The target, a bacterial tRNA-specific adenosine deaminase: MTDWMKEALRLAERAAAEDEVPVGAVVVQGDRVVGRGYNQRETRQSPIAHAEILAIDEASRNLGTWRLVGATLFVTLEPCPMCLAALQQARIDAVIYGASDPKGGAISLGYLLHEDLRTNHRFAARFEPSHDCGEILTKFFRQKRQGSTRT

The starting binder, a 94-residue miniprotein: SIIIILIIIISILQIINEYIFYKILKEINELLKEAGYNEYVDQYEYVAYAFELIKENPDDPDAKKLKKLYKLRPIFVNIKRILIKVKYKLIKKL

Here is the predicted structure of the unmutated complex.
């Protein structure tokens, strides 16, 4: 089985290399990646430039449709409420996240939009902890605390 | 009617569950407050500190408490999910 969370982690590493919070995401349809994203909030000076947003935007352009039916998003960190809503709008089939975010994660905060019966699209959200996706975040912020930011 | 009585009971359980869930989230935030988190610190640093504390200092009383709260949180999220679904089914029967 292709390990799509590893692909998301590689994108998180790219974010870290660009001094961005290391969150990465891939949109997978069938057996191939159709969209990729990593956090670019600082690079773009955009509060919405989250890995999930960039990944579904690329997937939509690659597929020629805003409806990502049959697609699964793999993301290294639990999506925030903004991103969970964006996934709902994209008609995603499922999101799989590699680390829980107790402060900002939509599901951790009890925002269960993905299961809200009042909406016209619901989808699965699954926590898959086996890749230790929190480690890259810990390293990033530890290094930031220990060193001076020169740029 | 019995359906209305059941809806009232479910609503009371929702209030209780939300109160407990709020207390769990508040305790998690208080435990992580020592890292100096505020509106100027990136919220993702919060997550990084939590992983660091649990993984690198497992015998720390705060690490043990945080780990326990992390295990309790999804239980009350699941209870919230179930109560919403049951209440919706009861309302549809009216």
């Amino acid at each position: 089985m292709t390990d799509w969370m590893k692909e998301a982690l590689r994108l998180a590493e790219r974010a870290a290399a660009e001094d961005e919070v290391p969150v990465g995401a891939v949109v997978v349809q069938g057996d191939r990646v159709v969209g990729r994203g990593y956090n670019q909030r600082e690079t773009r000076q955009s509060p919405i430039a989250h890995a999930e947003i960039l990944a579904i935007d690329e997937a939509s352009r690659n597929l020629g449709t805003w409806r990502l039916v049959g697609a699964t998003l793999f993301v290294t960190l639990e999506p925030c409420p903004m991103c969970l809503a964006a996934l709902q709008q994209a008609r995603i089939d499922a999101v799989i996240y590699g680390a829980s975010d107790p402060k900002g994660g939509a599901i951790s905060l009890g925002y269960l939009l993905h299961e809200d019966l009042r909406t016209n699209h619901r989808f699965a959200a699954r926590f898959e902890p086996s890749h230790d996706c929190g480690e890259i975040l810990t390293k990033f912020f530890r290094q930031k605390r220990q060193g001076s930011t020169r740029t | 009617s019995i359906i209305i009585i059941l809806i009232i009971i479910i609503s009371i359980l929702q209030i209780i569950n939300e109160y407990i869930f709020y207390k769990i989230l508040k305790e998690i935030n208080e435990l992580l407050k020592e890292a100096g988190y505020n509106e100027y610190v990136d919220q993702y640093e919060y997550v990084a500190y939590a992983f660091e504390l649990i993984k690198e200092n497992p015998d720390d009383p705060d690490a043990k408490k945080l780990k326990k709260l992390y295990k309790l949180r999804p239980i009350f999220v699941n209870i919230k999910r179930i109560l919403i679904k049951v209440k919706y089914k009861l309302i549809k029967k009216l």

The site on the target includes a pocket lined by V21, V23, H50 and L77, a stretch from S100 to L117 that is largely loop, and a helix carrying T138, F141, R142 and R145. The binder meets it with three helices and the loop between the first two. Every structure and binding effect here is a prediction, and nothing has been measured. Each candidate makes replacements in the best binder so far, called the parent, and is compared with it.

We begin with V to A at position 47 and R to Q at position 73. In the binder's second helix, V47 rests against the target's D101. In its third, R73 lies on the target's P102 and hydrogen-bonds to S100 and S108.

Computed binding goes up, and this becomes the parent. A47 only grazes D101, while Q73 hydrogen-bonds to the backbone of P102 and S108. The binder's Y44 also gains a hydrogen bond to the target's H50. Glutamine's amide may suit the exposed backbone, though either replacement could be responsible.

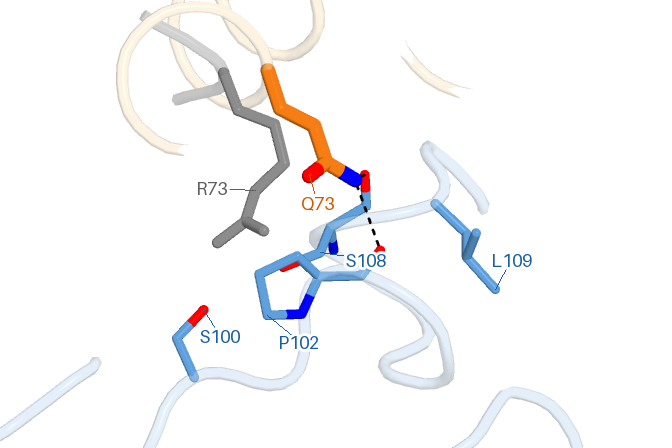
R to Q at position 73 beside the target's S100, P102 and S108, with the old side chain gray, the new one orange and target residues blue. These views use one predicted model apiece and draw its polar contacts as dashes; the text counts only contacts that most of the models share.

Next come E to P at position 52 and K to R at position 55, both in the second helix. E52 forms salt bridges with the target's R142 and R145, and K55 with its D132 and E135.

By the model, binding is about as likely as before, so the parent stays. P52 sits against T138 and R145, R55 makes only glancing contact, and the salt bridges are gone. Those pairs probably contribute little, as is common for charges exposed to water.

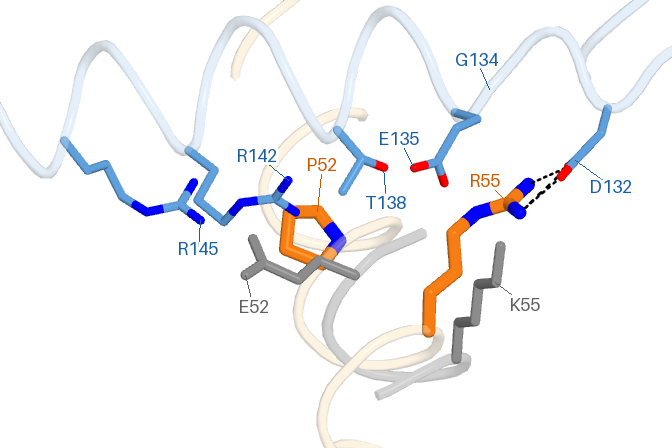
E to P at position 52 and K to R at position 55, near the target's D132, E135, R142 and R145.

Another candidate takes E to G at position 45 and V to S at position 77. The binder's loop residue E45 leans on the target's F141, and V77, in the third helix, on its L112.

Computed binding falls sharply, and the model cannot place the binder reliably. Serine may be too small and polar for a leucine neighbor, or glycine may loosen the loop. This pair cannot separate the two.

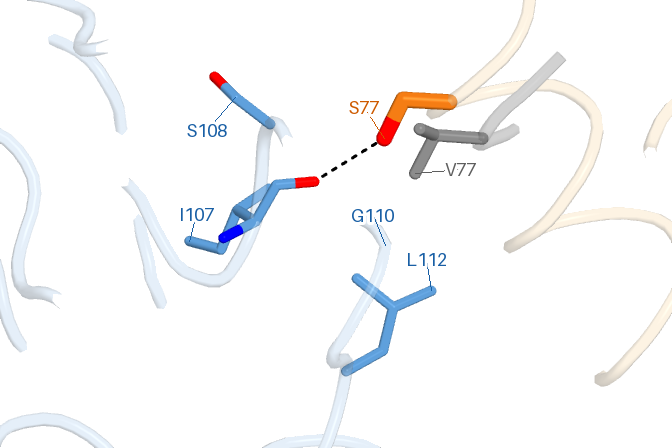
V to S at position 77, with the target's S108, G110 and L112.

Now take F to Y at position 21 and K to I at position 80. F21, in the first helix, covers the target's L109 and G110, while K80, in the third, hydrogen-bonds to the G110 backbone.

This candidate is far less likely to bind, by the model. Y21 hydrogen-bonds to the backbone of S108 and L109 but gives up the nonpolar contact, and I80 holds nothing steadily. The new bonds apparently do not repay those losses.

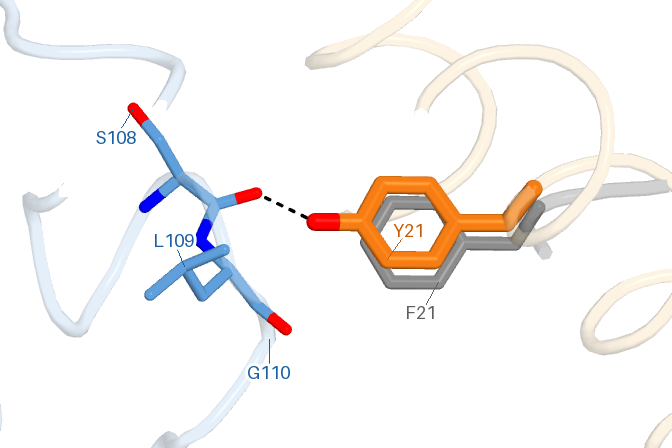
F to Y at position 21, beside the target's S108, L109 and G110.

The following pair is Y to E at position 46 and Y to L at position 70. The binder's Y46, in the second helix, lies along the target's K103, and Y70, in the third, against its P102.

The model rates binding more likely, and both replacements are carried forward. E46 adds a salt bridge to K103, while L70 keeps the proline contact with a smaller side chain. Either the charge pairing or a neater nonpolar fit could explain the gain.

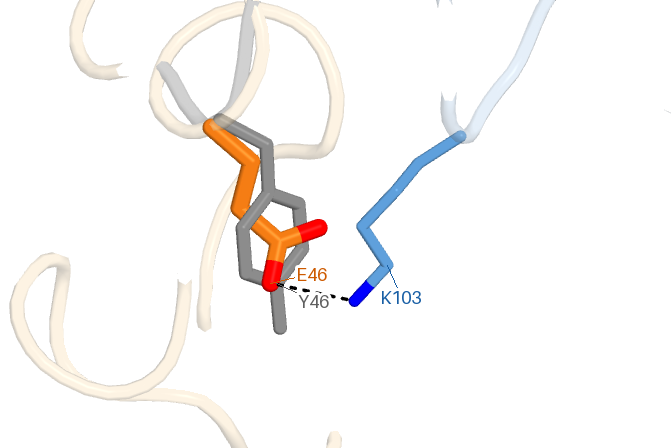
Y to E at position 46, next to the target's K103.

Then come Y to L at position 44 and Y to Q at position 88. From the binder's loop, Y44 reaches the target's V21, V23, R41, L77 and F141 and hydrogen-bonds to H50. Y88, in the third helix, touches the target's L117.

The result is a large drop in computed binding, with no dependable placement. Leucine lacks tyrosine's reach and hydroxyl, and glutamine offers L117 less nonpolar surface, so both are plausible causes.

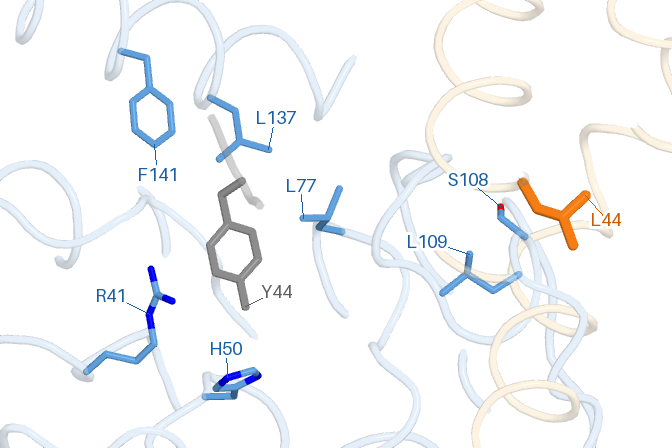
Y to L at position 44, overlaid on the parent's pose among the target's R41, H50, L77 and F141.

Consider E to D at position 46 with Q to H at position 73. The parent's E46 pairs with the target's K103, and its Q73 bonds to the backbone of P102 and S108.

Binding becomes much less likely, by the model. D46 keeps the salt bridge, but H73 holds only S108, and the binder's K80 loses its bond to the target's G110. A rigid ring may be unable to bridge the backbone as glutamine does.

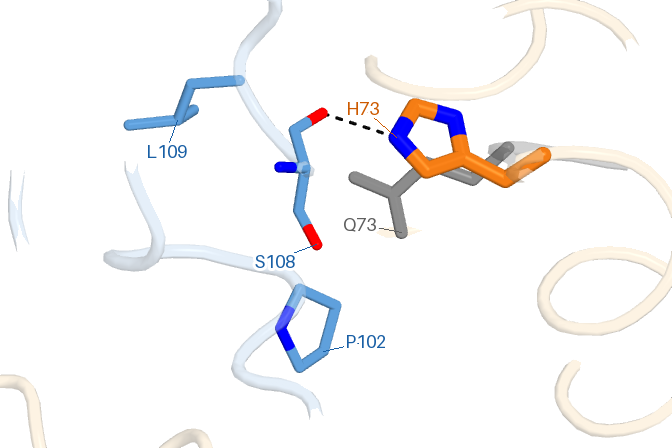
Q to H at position 73, with the target's P102, S108 and L109.

The next candidate combines F to N at position 21 with Y to M at position 44. F21 lies over the target's L109 and G110, and Y44 occupies the pocket by its H50.

Computed binding goes down steeply, and the binder's position is uncertain. Asparagine is a poor partner for leucine, and methionine cannot reproduce tyrosine's hydrogen bond, so two footholds may be weakened at once.

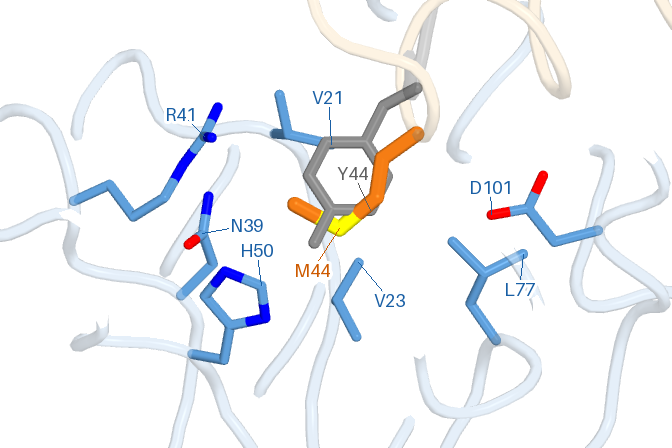
Y to M at position 44, among the target's V21, V23, H50 and L77.

Here the replacements are Y to F at position 44 and Y to H at position 88, where the parent's tyrosines meet the target's H50 pocket and L117, respectively.

The model finds this binder far less likely to bind and settles on no clear arrangement. Phenylalanine removes only the hydroxyl, which suggests the bond to H50 matters, although the more polar H88 could also be the cause.

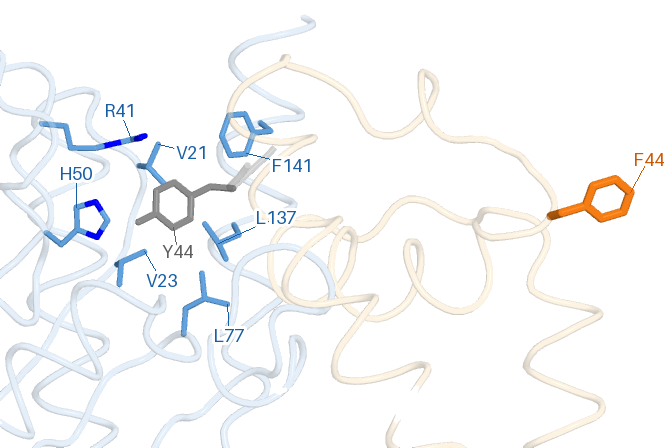
Y to F at position 44, overlaid on the parent's pose near the target's V21, V23 and H50.

Next are F to L at position 21 and A to I at position 48. F21 contacts the target's L109 and G110. A48, in the second helix, nestles against its L137 and F141, with a backbone hydrogen bond to T138.

Down goes computed binding, by a wide margin, leaving no trustworthy model of the complex. Branched isoleucine may crowd a space that suits alanine, and leucine may cover less than the ring did.

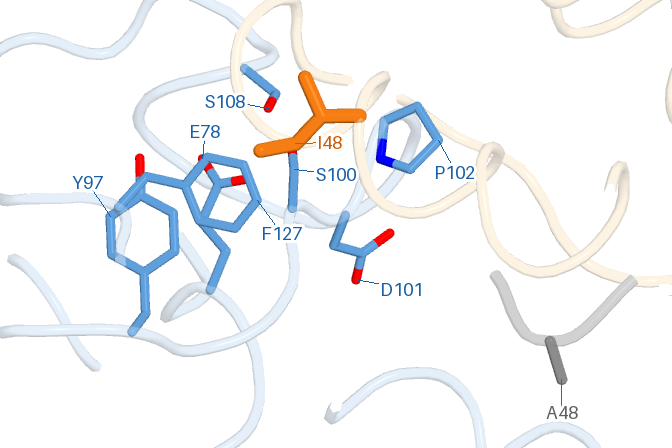
A to I at position 48, overlaid on the parent's pose with the target's S100, D101 and P102.

We turn to I to E at position 28 and E to G at position 45. I28, in the first helix, just brushes the target's P102 and K103, while E45 leans on its F141.

This one is more likely to bind, by the model, and becomes the parent. E28 has no lasting contact, and G45 only skims L77, D101 and F141. The binder's F51 gains the target's P102, its A48 leaves L137, and its E46 trades the K103 salt bridge for contact with F141.

These contacts do not readily explain the gain, though glycine may let the loop settle differently. Since G45 is tolerated here, S77 looks the likelier cause of the earlier drop.

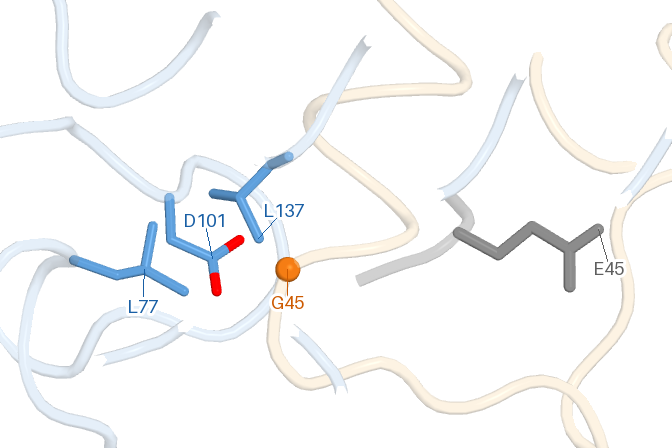
E to G at position 45 near the target's L77, D101 and L137, with the earlier binder overlaid on the new pose.

Another pairing is E to D at position 46 and Q to E at position 73. E46 now rests on the target's F141, and Q73 still bonds to the P102 and S108 backbone.

Computed binding drops a long way. D46 contacts K103, while E73 loses the hydrogen bonds. Glutamate cannot donate to backbone carbonyls as glutamine can, which is a likely reason. However, both replacements of Q73 come with D46, so aspartate may share the blame.

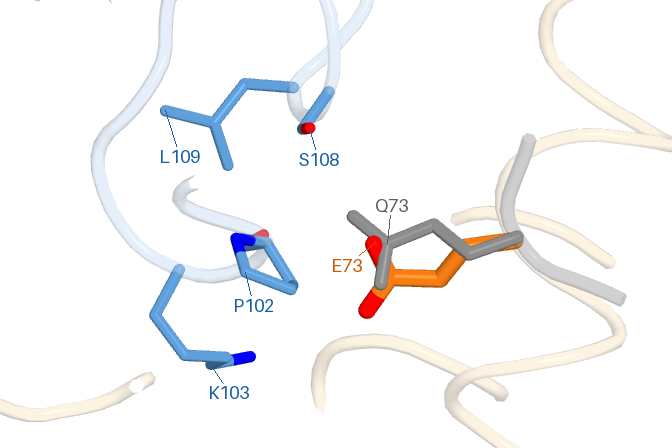
Q to E at position 73, beside the target's P102, K103 and S108.

Now for E to Y at position 46 and Y to E at position 49. E46 touches the target's F141, and Y49, also in the second helix, spreads across its T138, F141, R142 and R145.

By the model, the candidate is less likely to bind. Y46 lies against K103, and E49 forms a salt bridge with R145, as does the binder's E52. Charge pairs seem a poor exchange for the ring's broad coverage, though Y46 may cost something too.

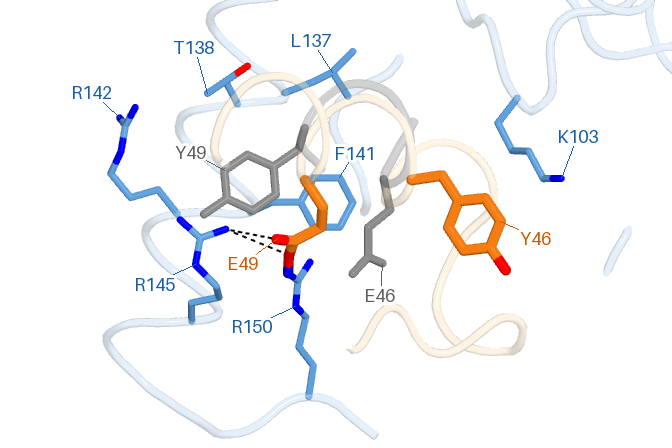
Y to E at position 49 and E to Y at position 46, with the target's K103, F141, R142 and R145.

The next replacements are A to L at position 47 and E to K at position 52. A47 sits against the target's K103, and E52 hardly reaches its T138.

A large fall in computed binding follows. L47 contacts D101, K52 grazes R145, and the binder shifts, losing contacts with the target's P102, K103 and G110. Leucine may be too bulky here, or lysine may be repelled by the nearby arginines.

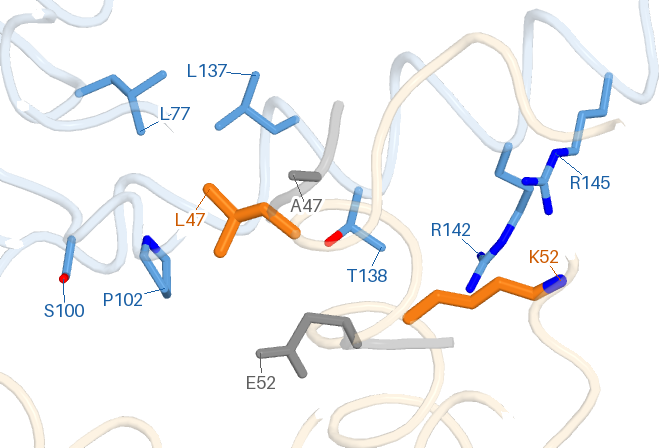
A to L at position 47 and E to K at position 52, with the target's P102, T138, R142 and R145.

In the first helix, we have F to N at position 21 and L to M at position 32. F21 rests on the target's L109, and L32 on its K103.

Computed binding goes down. Neither new side chain keeps a stable contact, suggesting that this helix relies on nonpolar contact with the leucine, the lysine's carbon chain, or both.

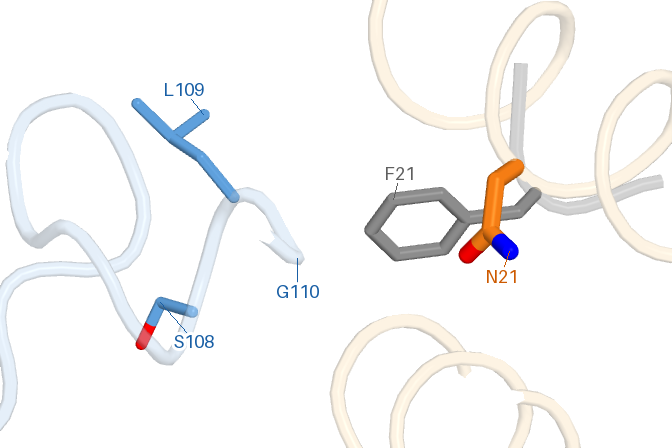
F to N at position 21, near the target's S108, L109 and G110.

In the third helix, we have R to H at position 81 and K to N at position 85. R81 forms a salt bridge with the target's E115, which K85 only brushes.

The model judges binding less likely. H81 touches L112 and hydrogen-bonds to E115, while N85 skims L117. Removing positive charge near the glutamate probably costs more than these contacts return.

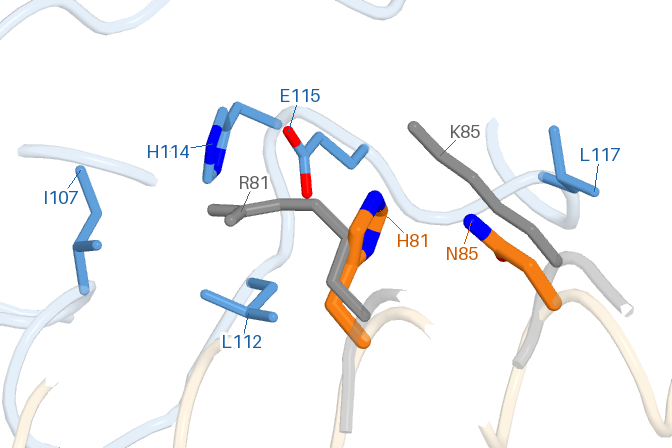
R to H at position 81 and K to N at position 85, with the target's L112, E115 and L117.

The best design carries E28, G45, E46, A47, L70 and Q73. By the model, it is far more likely to bind than the starting binder, and its interface is predicted with confidence.

Its sequence: SIIIILIIIISILQIINEYIFYKILKEENELLKEAGYNEYVDQYGEAAYAFELIKENPDDPDAKKLKKLLKLQPIFVNIKRILIKVKYKLIKKL

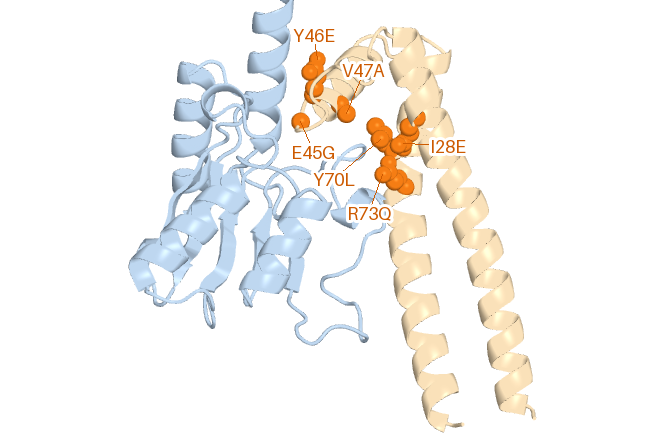
The whole final complex, with the target pale blue, the binder pale orange and side chains that differ from the start as orange spheres.

So what does this target want? Replacements came in pairs, so each preference is an inference. The predictions favor tyrosine at binder position 44 for the H50 pocket, another at 49 across the target's F141 and neighboring arginines, and phenylalanine at 21 against its L109. Along the target's backbone, they favor hydrogen-bond donors: glutamine at 73 for P102 and S108, and lysine at 80 for G110. Arginine at 81 suits the target's E115.

They also favor small residues at binder positions 45, 47 and 48, glutamate at 46, and nonpolar surface at 32, 70, 77 and 88. The modelled results argue against adding bulk at 47 or 48, placing histidine or an acid at 73, and trading well-seated aromatic rings for extra polar contacts.